Mutating a nanobody against a baseplate J/gp47 family protein

The target was a bacterial baseplate J/gp47 family protein, possibly one domain of it: DAVRPVGSTFGVFAPVLVTANEAMATTTASGYKHAAIVALVQAAVQSYINGLVIGQTLPYTKLSQLAYGASPAVTNVTGITLNGGTADLTATNQQVIKAGTISVT

The starting binder was this nanobody, numbered sequentially along its chain: QVQLQESGGGLVQAGGSLRLSCAASGIPISQAHMAWYRQTPGKQRERIAIIFDDGRTLYVDSVKGRFTISRDDAKNTMYLQMNSLIPEDTAVYYCNLREGSSISPEEFWGRGTQVTVSS

All structures and binding effects described here were predicted by computation, and none was measured.

Round 1 tested F52P in the binder's CDR2, and predicted binding deteriorated sharply. In the baseline, the starting design, Phe52 lay against the target's helical residues Gln65 and Tyr68. The variant could not be placed reliably, so its contacts were unknown, but proline would offer little of the ring's broad surface.

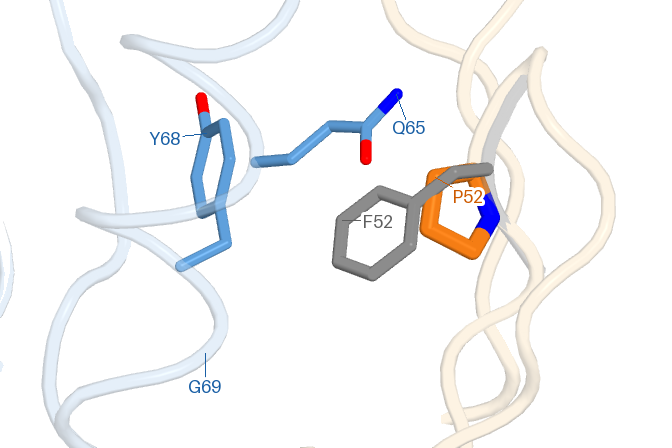
F52P overlaid on the earlier pose near target Gln65, Tyr68 and Gly69, with the old side chain gray, the new one orange and target residues blue. Only one of the repeated predictions is pictured each time, with dashes for its possible hydrogen bonds; the description keeps to bonds found in a majority of the models.

When round 2 introduced F52M, the prediction was much looser binding, again without a trustworthy pose. Methionine is hydrophobic but flexible, which suggested that hydrophobicity alone could not replace a flat ring against the target's Tyr68.

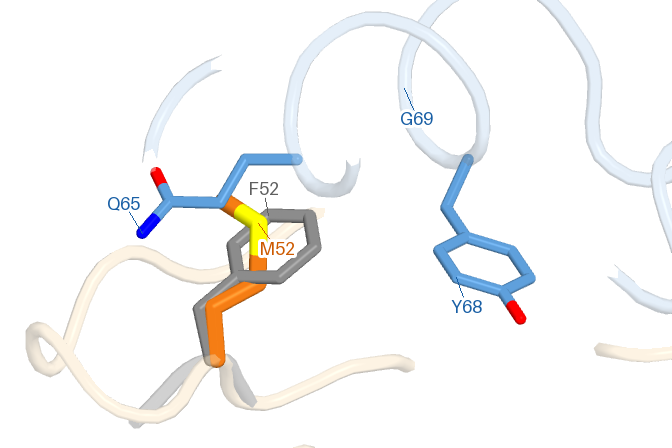
F52M overlaid on the earlier pose near target Gln65, Tyr68 and Gly69.

In round 3, F52Y pushed predicted binding far downward and left the pose uncertain. Tyrosine keeps the ring and adds only a hydroxyl, so the site seemed to require phenylalanine's particular shape and nonpolar tip.

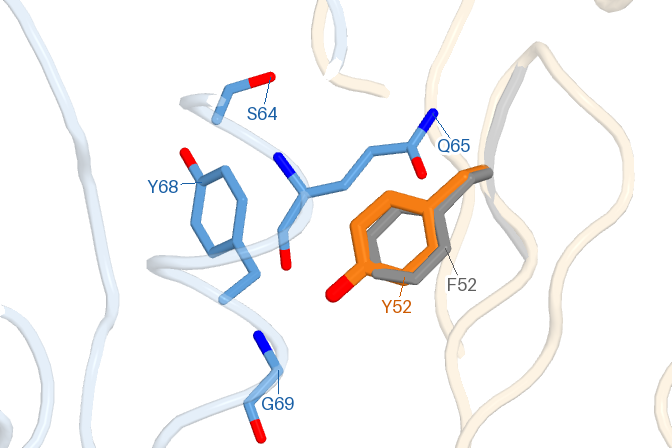
F52Y overlaid on the earlier pose near target Ser64, Gln65, Tyr68 and Gly69.

For the P105L variant of round 4, expected binding fell steeply. Pro105, in CDR3, had rested on the target's strand residue Thr78, whereas the leucine variant found no dependable pose. Proline restricts the backbone and may have held the loop in shape.

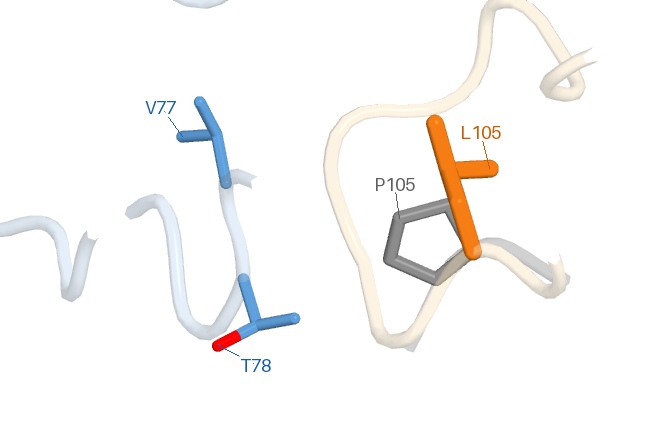
P105L overlaid on the earlier pose near target Val77 and Thr78.

Round 5 combined F52W and D54S, and modelled binding became far looser. The binder's Phe52 had covered target Gln65 and Tyr68, while its Asp54 hydrogen-bonded to Gln65. With no reliable pose, the effects of a larger ring and a shorter polar neighbor could not be separated.

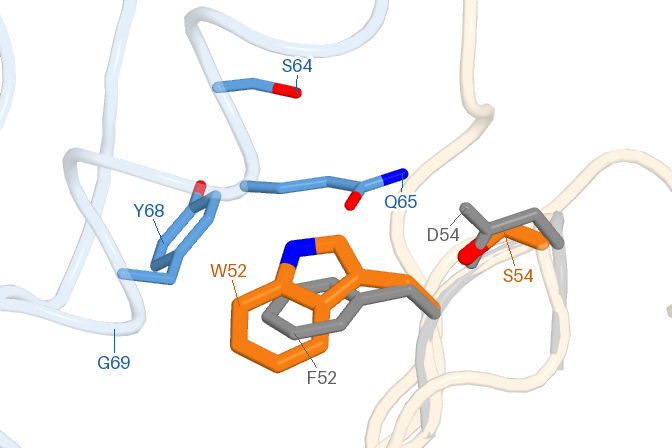
F52W and D54S overlaid on the earlier pose near target Ser64, Gln65, Tyr68 and Gly69.

Round 6 brought E107Q to CDR3, which pushed predicted binding upward. Glu107 had only grazed the target's Thr75, but Gln107 hydrogen-bonded to its backbone. An amide can donate hydrogen bonds where a carboxylate cannot, which plausibly suited this strand. Elsewhere, the binder's His33 gained packing with target Gln65, and its Arg47 lost packing with Tyr68. This variant became the baseline.

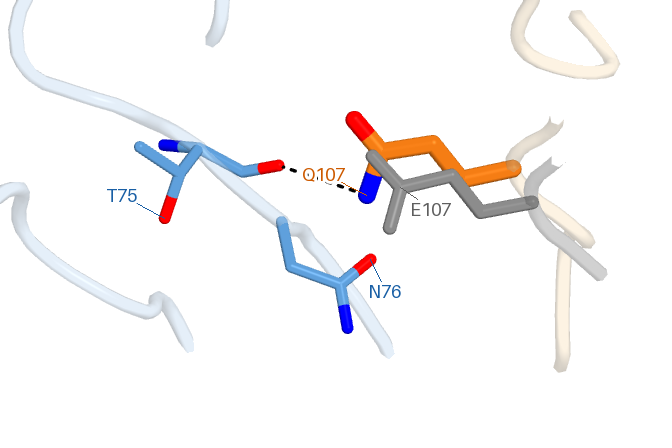
E107Q beside target Thr75 and Asn76.

With I50L and P105Y in round 7, computed binding deteriorated badly. In the baseline, CDR2's Ile50 only brushed target Tyr68, and Pro105 lightly met Val77 and Thr78. The variant's placement was uncertain, and those faint contacts did not explain the loss, although losing the proline was again a suspect.

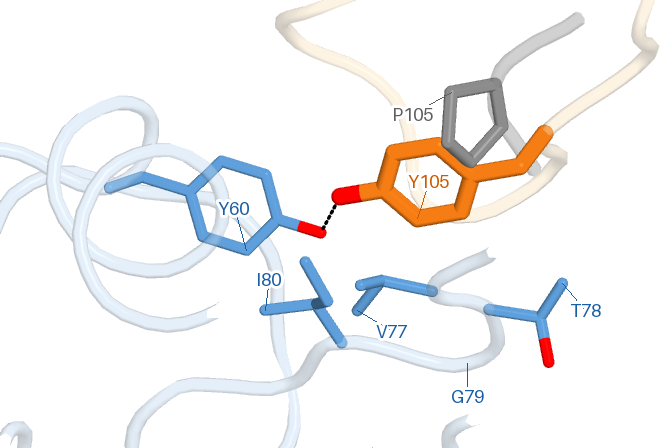
P105Y beside target Tyr60, Val77, Thr78, Gly79 and Ile80.

Introducing G100P into CDR3 in round 8 gave tighter predicted binding. Gly100 had made a backbone hydrogen bond to the target's Ser64. Pro100 instead leaned on Thr61 of the same helix, while the binder's Ser101 lost its packing there. Nonpolar contact and a less flexible loop may have outweighed the lost bond. The mutation was kept.

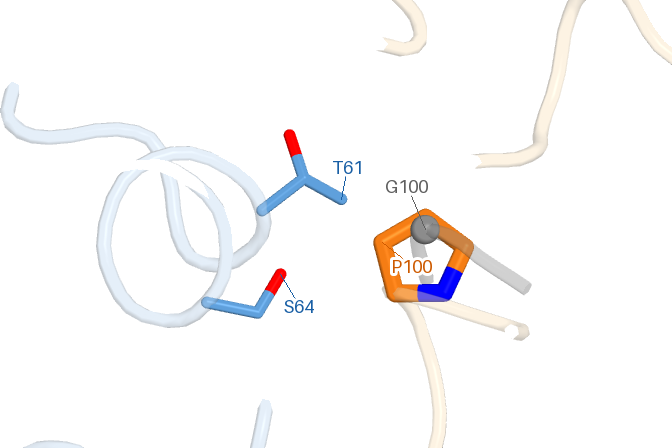
G100P beside target Thr61 and Ser64.

Round 9 retried F52Y on the new baseline, and it drove expected binding far down. Phe52 had still been lying against target Gln65 and Tyr68, and the tyrosine variant again lacked a credible pose. The CDR3 changes had apparently made the hydroxyl no easier to accommodate.

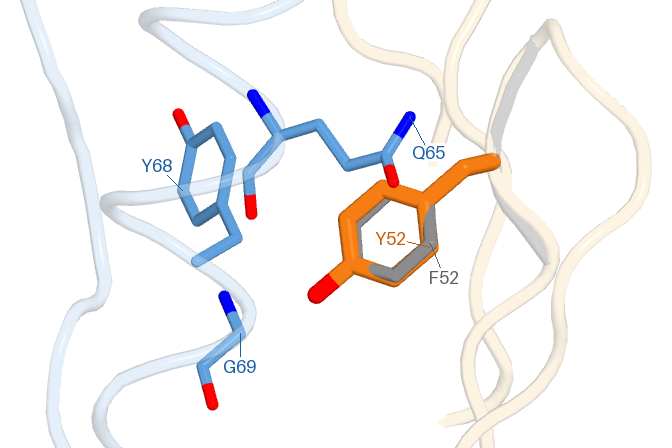
F52Y overlaid on the earlier pose near target Gln65, Tyr68 and Gly69.

Round 10 revisited P105L, and predicted binding worsened greatly. Where Pro105 had touched target Thr78, leucine reached Ser64, Val77 and Ile80. The binder's Arg98 gained a hydrogen bond to Asn76, and its Ile103 gained a backbone bond to Ile80. However, binder His33 lost packing with Tyr68, as did Arg47 with Pro72. The new local contacts may have come at the cost of fit elsewhere.

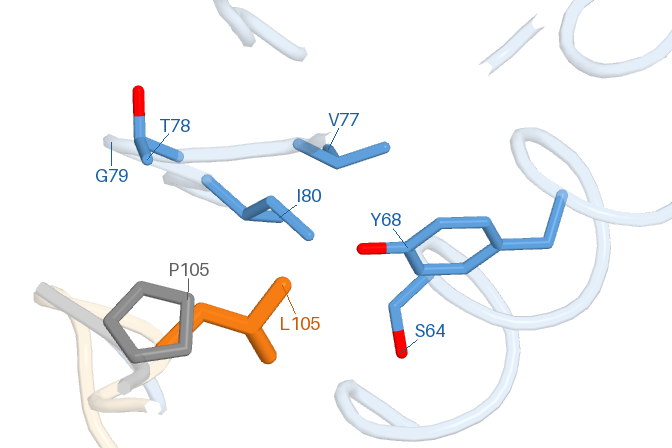
P105L beside target Ser64, Tyr68, Val77, Thr78, Gly79 and Ile80.

When D53T and P105F were introduced in round 11, modelled binding was much looser and the pose unresolved. CDR2's Asp53 had hydrogen-bonded to target Thr61, and Pro105 had met Thr78. Either mutation could have contributed, though replacing the proline alone had already proved costly.

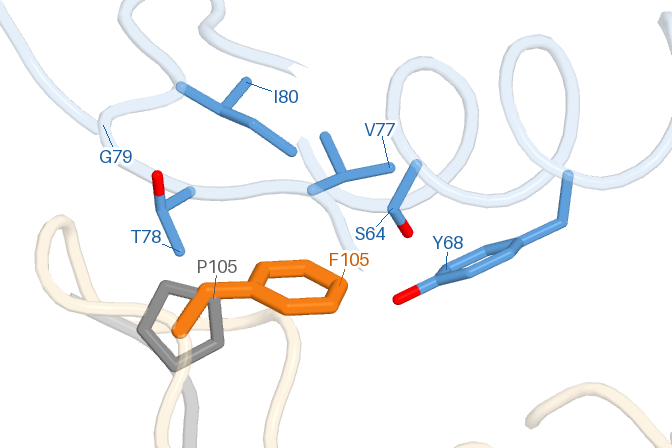
P105F beside target Ser64, Tyr68, Val77, Thr78, Gly79 and Ile80.

In round 12, P100V moved predicted binding upward. Valine kept proline's contact with target Thr61, and the binder's Ile103 gained a backbone-to-backbone hydrogen bond with Ile80. Valine is also compact and nonpolar but restricts the backbone less, perhaps letting CDR3 settle against that target loop. Val100 entered the baseline.

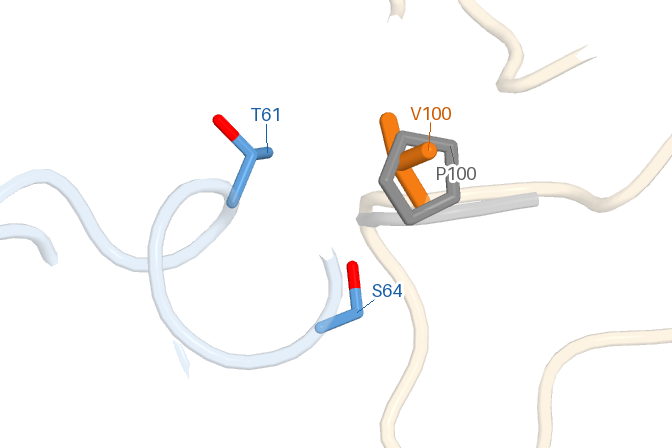
P100V beside target Thr61 and Ser64.

For round 13's pairing of R98Y and Q107M, computed binding declined severely. CDR3's Arg98 had lain against target Tyr68 and hydrogen-bonded to both it and the Thr75 backbone, while Gln107 bonded to that backbone and Asn76. Methionine cannot reproduce the amide's bonds, and tyrosine might have crowded the site, but with no firm pose neither could be singled out.

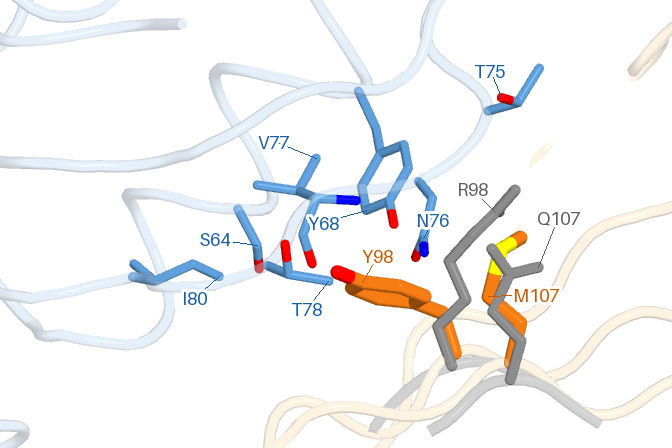
R98Y and Q107M overlaid on the earlier pose near target Tyr68, Thr75 and Asn76.

Introducing S101K into CDR3 in round 14 yielded tighter predicted binding. Ser101 had been at the fringe of target Tyr60 and Thr61. The longer lysine reached the loop residue Thr86, lying against it and hydrogen-bonding to its backbone. That extra reach probably explained the gain, and the mutation was carried forward.

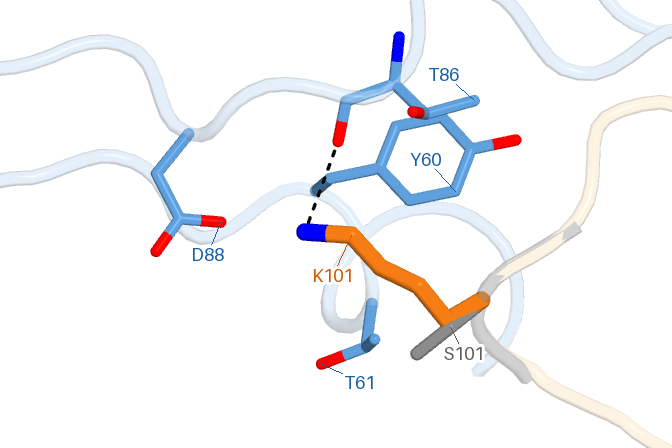
S101K beside target Tyr60, Thr61, Thr86 and Asp88.

In round 15, P105S sent expected binding steeply downward. Pro105 had by then been resting on target Ile80. Serine instead touched Thr78 and hydrogen-bonded to the Val77 backbone, and the binder's Arg98 gained a bond to Asn76. Meanwhile, binder His33 and Arg47 lost packing with Gln65 and Pro72, respectively, and Lys101 lost its bond to Thr86. Since small and large replacements alike fared poorly, proline's rigidity seemed the likeliest requirement.

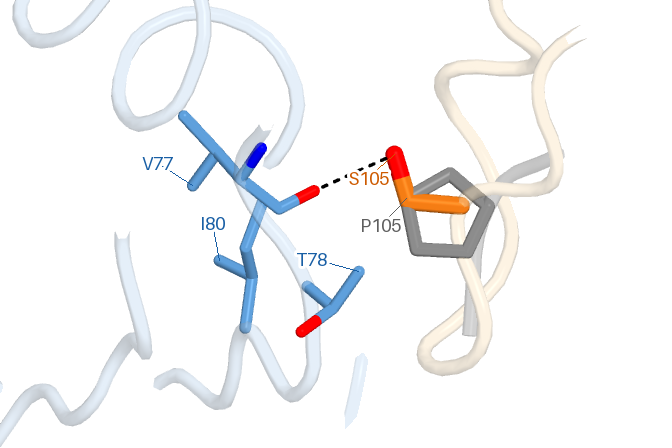
P105S beside target Val77, Thr78 and Ile80.

For the round 16 variant, with R56S and R98V, predicted binding improved. CDR2's Arg56 had sat near the target's Lys62, another positive charge, whereas Ser56 hydrogen-bonded to Gln65. Val98 gave up arginine's hydrogen bond to Tyr68 but still lay against it, and framework Arg47 gained a bond to the target's Ser71 backbone. Relief of charge repulsion was a plausible cause, but neither mutation was tested alone. Both were kept.

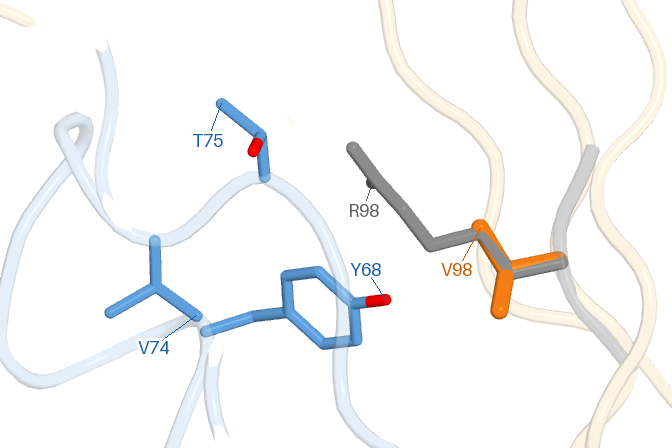
R98V beside target Tyr68, Val74 and Thr75.

That variant was the best overall, with a confidently modelled interface and far better predicted binding than the start. It carried R56S, R98V, G100V, S101K and E107Q: QVQLQESGGGLVQAGGSLRLSCAASGIPISQAHMAWYRQTPGKQRERIAIIFDDGSTLYVDSVKGRFTISRDDAKNTMYLQMNSLIPEDTAVYYCNLVEVKSISPEQFWGRGTQVTVSS

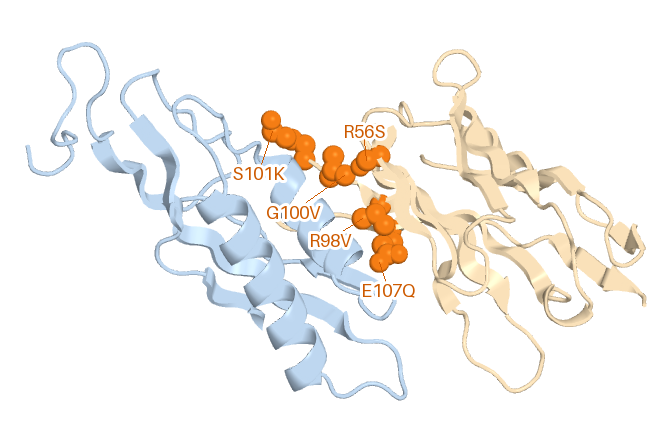
The whole final complex, with the target pale blue, the binder pale orange and side chains that differ from the start as orange spheres.

The predictions favored a binder that surrounded the target's Tyr68 with His33, Arg47, Ile50, Phe52 and Val98, with phenylalanine specifically at 52. Along the same helix, they favored a compact nonpolar residue at binder position 100 against Thr61, and short polar side chains at 53, 54 and 56 bonding to Thr61 and Gln65. On the neighboring strand and loops, they favored an amide at 107 for Thr75 and Asn76, and Pro105 supporting a CDR3 whose Ile103 backbone paired with Gly79 and Ile80. Lysine at 101 helped when introduced, although its Thr86 contact was not evident in the final model. The changes to avoid were replacing Phe52 or Pro105, even when new contacts appeared, and, more tentatively, placing positive charge near the target's Lys62.